Client: A leucine in a loop stands out at this site on my target, a DUF1579 domain-containing protein. I have an 87-residue minibinder to start from.

Target: MRNKSLDLLNPYIGKWKTEGLTMLGDIITGTDTYEWVDGGFFLKHQVDLMRGDKTIRSLEITHYDDMEEVFRSQSFDNEGCISISTLKIYDDIILIFADNERFKGNFKTNTIEGTWEQFDGKNWVQWMDIKLTRIYL

Starting binder: DEDTEEVLEILRAIMDELEDKVSELLEGQSSEVRNTVKQATNVFIFKLLRLGLLLLDNGVSIDDIEEILEELAEAFLEAVEEFIEEQ

This is the structural model for those sequences.
Amino acid sequence: MRNKSLDLLNPYIGKWKTEGLTMLGDIITGTDTYEWVDGGFFLKHQVDLMRGDKTIRSLEITHYDDMEEVFRSQSFDNEGCISISTLKIYDDIILIFADNERFKGNFKTNTIEGTWEQFDGKNWVQWMDIKLTRIYL
Amino acid sequence: DEDTEEVLEILRAIMDELEDKVSELLEGQSSEVRNTVKQATNVFIFKLLRLGLLLLDNGVSIDDIEEILEELAEAFLEAVEEFIEEQ
């Protein structure tokens, strides 16, 4: 049976223009695209970004973990790395947690804004601010 | 200020070079090794950032800061090579 918590992901569906800035001054540009895998159990998230001159491409699949009551994501990127994270949504607040990275952001109408932090071995350091703006097609 | 901006430019150049060299070292390595090294590299880069700004706040010259950070980045790359050889 499909968990109704997956409906929390519906507002993300579509294509988004992504803009950002890292604390080292690299500009982030590109798109993020979300769509349901047929059946509605898995959210497909395609990342197509640039950080400065570096291409960032990944495919991320998100599902709901019924036992732990959280969203879980697995990401496969253009450097051959596999990443795992959890996602929590509370009203307009979006929280993402991974081993050495975390995100806090807000969903506001047709935008998502937030900040990524990186763990440096001792402290969490603000790394990157991003803003996604929905592209209407 | 201008000194902070100069240290951040040094760090950005070091980060770009480090990421490129790590990518070369990871050619042909398994996903497990790639994930481990990439995570360690990210943690290390932010340790360098913290150290660079700390040195600047304590009056170390920008030339000395650059030399220190570059030496640490080189040492990190040697550690990555040793880790890969052990796999």

Consultant: That leucine is the target's L24, which lies against the binder's first helix. Every structure and outcome here is computed, so each verdict reflects a model of the interface rather than an experiment.

Client: What does D16E do, in the binder's first helix?

Consultant: Predicted binding is unchanged. D16 sits near the target's D26, acid beside acid, and the longer glutamate preserves that mismatch. Binder R12 also stops packing against target L24. The starting design remains the baseline.

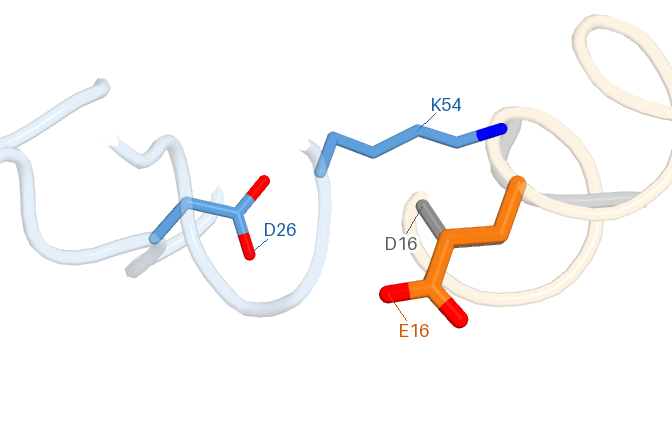
D16E is shown with target D26 and K54, the old side chain in gray, the new one in orange and the target's residues in blue. Here and below, any dashes link polar atoms that lie close in one sampled model; the text follows the consensus of the predictions, so the two can differ.

Client: And L49N, in the second helix?

Consultant: The modelled interface deteriorates. L49 rests against the target's M23, and with asparagine the binder cannot be placed reliably. A polar amide is probably a poor partner for that greasy methionine.

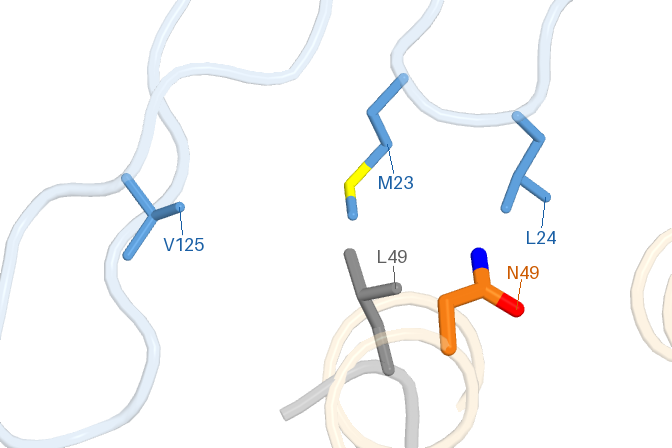
L49N is shown with target M23, L24 and V125.

Client: How does E19V fare, in the first helix?

Consultant: It brings a large predicted loss. E19 forms salt bridges with the target's R51 and K54. The mutant's position is too uncertain to read contacts from, but valine has no charge to offer those basic strand residues.

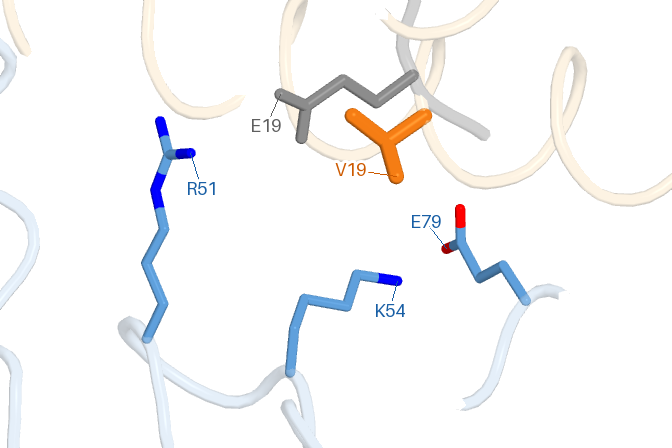
E19V appears beside target R51, K54 and E79.

Client: What about R50D, in the second helix?

Consultant: It comes out far behind in the prediction. R50 pairs with the target's D120 and leans on K122, while the mutant has no dependable docking arrangement. Putting an acid next to D120 likely turns attraction into repulsion.

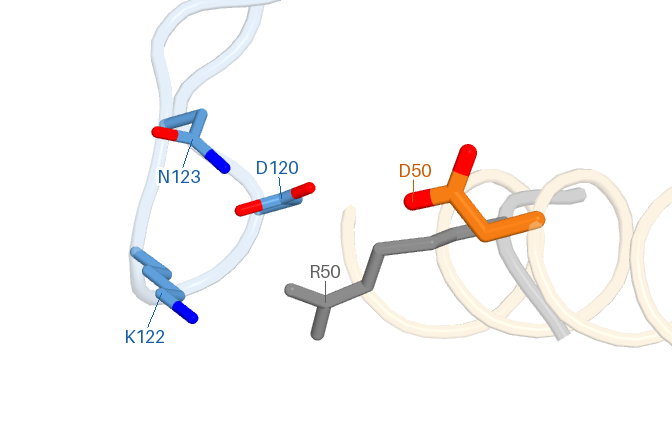
R50D is drawn with target D120, K122 and N123.

Client: And R12P, in the first helix?

Consultant: Predicted binding is sharply reduced. R12 hydrogen-bonds to the target's L24 backbone, packs against L24 and D26, and makes a salt bridge with D26. The model cannot settle on a placement for the mutant. Proline lacks arginine's reach and charge, and may also distort the helix.

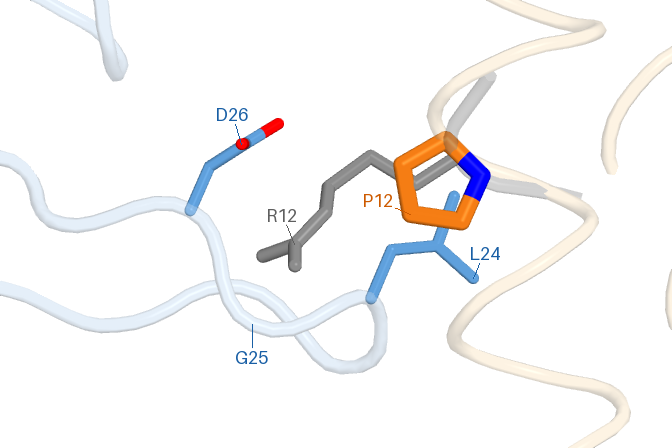
R12P, laid onto the earlier design's pose, is shown with target L24, G25 and D26.

Client: What happens with E19F?

Consultant: The modelled interface deteriorates badly, and the docking is uncertain. Like valine, phenylalanine cannot supply the salt bridges to target R51 and K54. Small and large hydrophobic residues both fall short, which suggests that charge is what matters here.

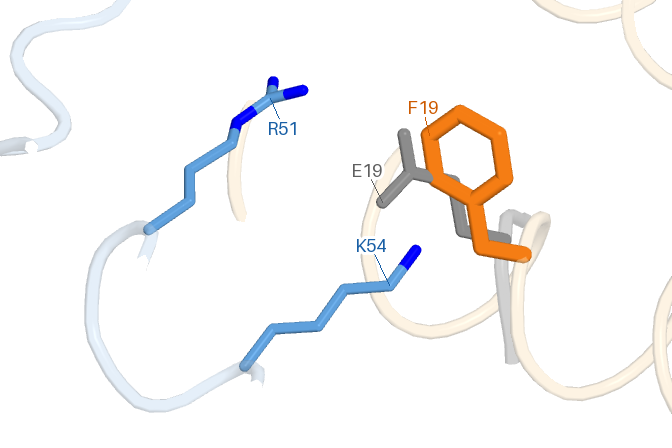
E19F appears with target R51 and K54.

Client: How about F46R, in the second helix?

Consultant: It is predicted to diminish binding. F46 nestles against the target's Q118, D120, V125 and W127, whereas the mutant finds no convincing fit. Arginine might seem suited to D120, but the valine and tryptophan probably favor a nonpolar ring.

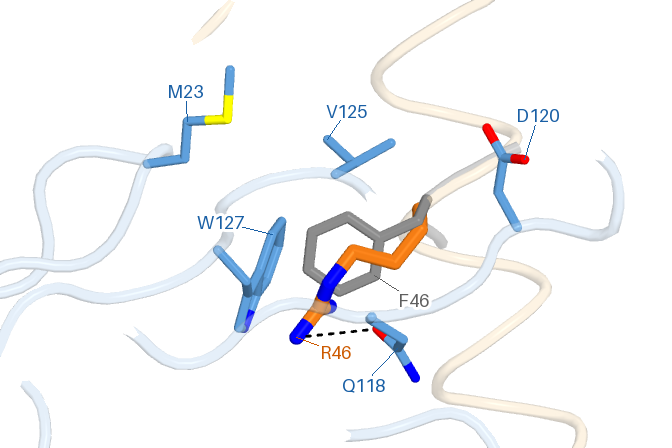
F46R is shown among target M23, Q118, D120, V125 and W127.

Client: And its neighbor, with K47Y?

Consultant: The prediction comes out level. K47 lies against the target's D120 without a salt bridge, and tyrosine only grazes it. Binder V43 loses its D120 contact too, so these contacts seem dispensable.

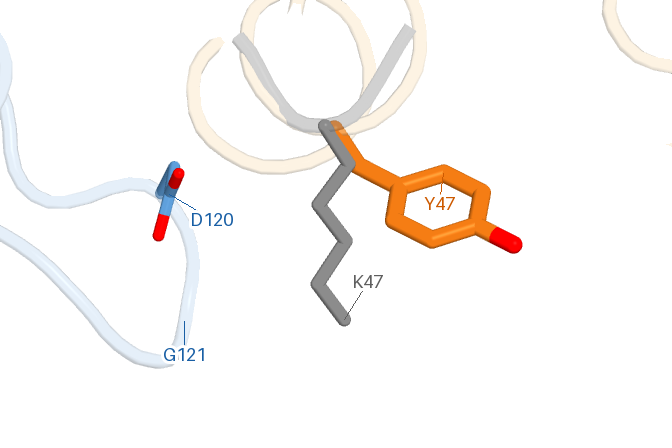
K47Y is drawn beside target D120 and G121.

Client: What does N35V do, earlier in that helix?

Consultant: It leaves predicted binding about where it is. N35 packs against the target's C81 and I82 and hydrogen-bonds to the I82 backbone. Valine keeps only the C81 contact, and binder V43 loses touch with target N100. Nonpolar contact with the cysteine may offset the missing bond.

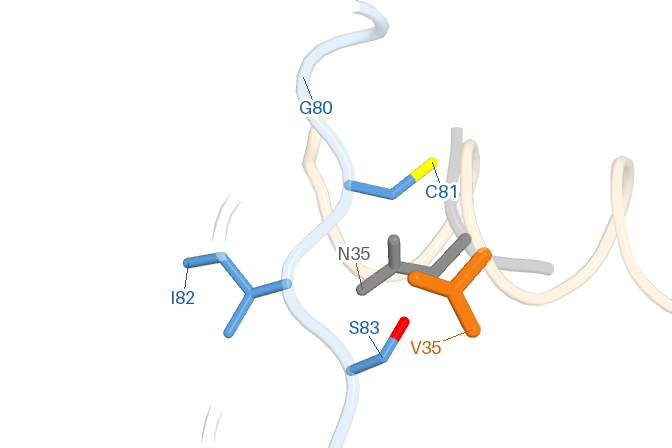
N35V is shown with target G80, C81, I82 and S83.

Client: And Q39N, a turn further along?

Consultant: There is no real predicted change. Q39 only brushes the target's loop at D99 and N100, and the shorter asparagine brushes N100 alone. Binder R12's packing on target L24 also drops out. Position 39 appears peripheral.

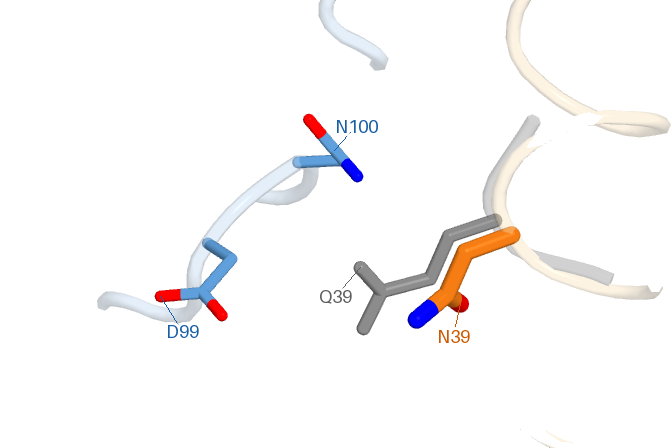
Q39N appears with target D99 and N100.

Client: How does V43D do, in the same helix?

Consultant: The predicted loss is large. V43 sits against the target's N100 and D120, and no trustworthy arrangement emerges with aspartate. As with R50D, an acid near D120 is the likely trouble. The baseline is still the starting design.

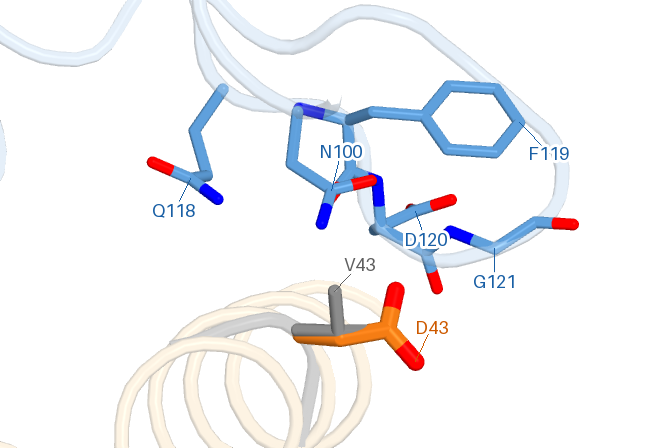
V43D, laid onto the earlier design's pose, is shown with target N100, Q118, F119, D120 and G121.

Client: What about M15R, in the first helix?

Consultant: It is predicted to boost binding greatly, and becomes the baseline. M15 packs against the target's L24 and W127. Arginine keeps L24, leaves W127 and forms a salt bridge with D26, while also lying against the like-charged R51.

The binder's other contacts shift too. R12 gives up its salt bridge to target D26, and D20 its bridge to K54. D16 trades its unfavorable neighbor D26 for a salt bridge with R51, while L11 and L49 gain contact with L24. Better charge pairing and fuller coverage of that leucine plausibly explain the gain.

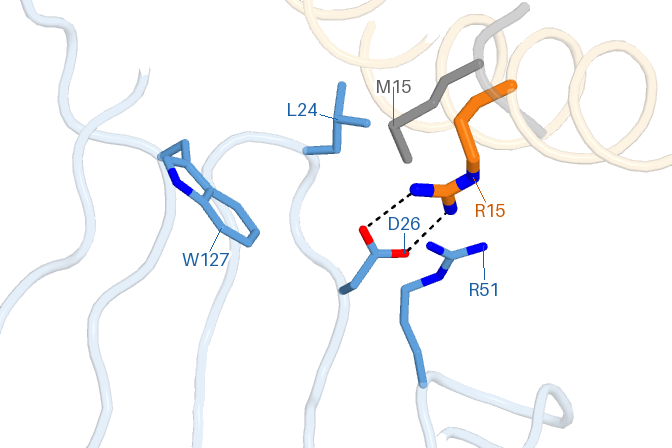
M15R is shown with target L24, D26, R51 and W127.

Client: And R15I, made on that baseline?

Consultant: Predicted binding falls steeply, so R15 stays. Isoleucine cannot pair with the target's D26 and hardly reaches L24. Binder R12 resumes its bridge to D26, D16 loses R51 and sits near D26 again, and L8 and L11 come off L24. This supports the idea that R15 organizes the surrounding contacts.

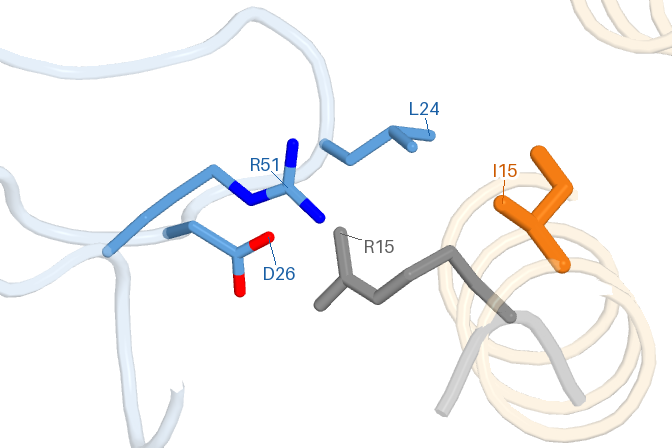
R15I is drawn with target L24, D26 and R51.

Client: What does N35T do, in the second helix?

Consultant: The modelled interface improves, and N35T joins M15R in the baseline. Threonine retains asparagine's packing on target C81 and its hydrogen bond to the I82 backbone. Binder S31 gains a hydrogen bond to the target's G80 backbone, though R15 stops packing on L24. Threonine is shaped like valine but has a hydroxyl, so compactness plus hydrogen bonding may suit this strand. The valine mutant has a different background, however.

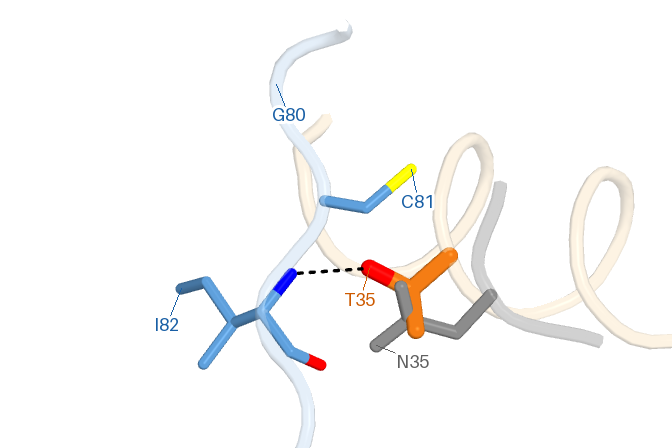
N35T appears with target G80, C81 and I82.

Client: How about R50M?

Consultant: Predicted binding holds steady, and the baseline keeps R50. Here arginine bridges to the target's D120 and touches V125. Methionine gives up the bridge, keeps V125 and adds M23. Nonpolar packing apparently can replace the charge pair, so R50D's loss probably reflects more than a missing salt bridge.

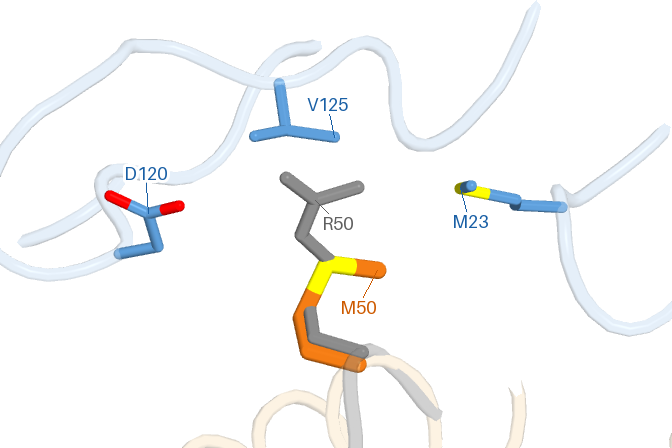
R50M is shown with target M23, D120 and V125.

Client: And K38E, in the same helix?

Consultant: It comes out behind in the prediction and is not kept. K38 packs against the target's E79 and C81 and forms a salt bridge with E79. Glutamate still touches C81 but sets like charges together at E79, the probable cause.

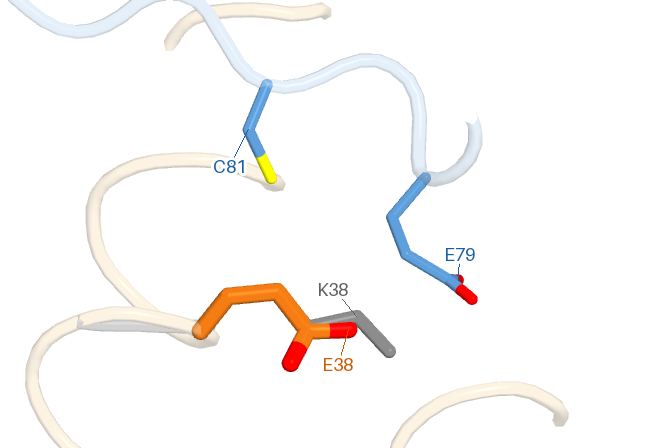
K38E is drawn with target E79 and C81.

Client: Which design is best overall?

Consultant: The one carrying M15R and N35T. It comes out far ahead of the start in the prediction, with a confidently modelled interface.

Final binder: DEDTEEVLEILRAIRDELEDKVSELLEGQSSEVRTTVKQATNVFIFKLLRLGLLLLDNGVSIDDIEEILEELAEAFLEAVEEFIEEQ

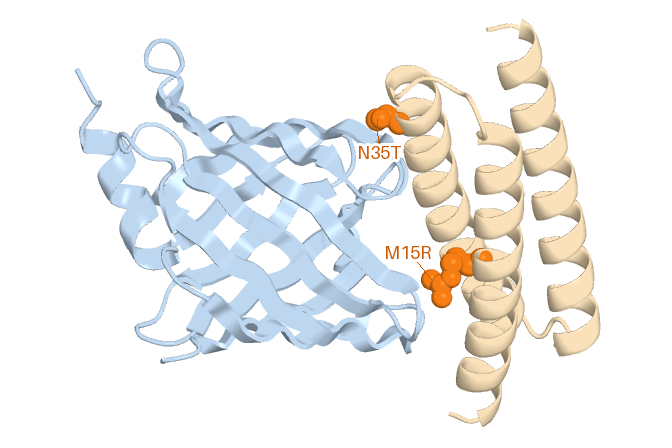
The whole final complex is shown with the target in pale blue, the binder in pale orange and the side chains that differ from the start as orange spheres.

Client: So what does this target want from a binder?

Consultant: In the binder's first helix, the predictions favor matched charges: R15 facing target D26, D16 facing R51, and E19 facing R51 and K54. Binder R12 bonds to the target's L24 backbone, and L8, L11 and L49 surround its side chain.

In the second helix, they favor a small hydrogen-bonding T35 against target C81 and I82, a positive K38 by E79, an aromatic F46 against V125 and W127, and a hydrophobic L49 by M23. Position 50 accepts arginine or methionine, and positions 39 and 47 look tolerant.

They disfavor acids at binder positions 38, 43 and 50, near the target's E79 and D120. They also argue against hydrophobic replacements for R15 or E19, polar replacements for F46 or L49, and proline at position 12.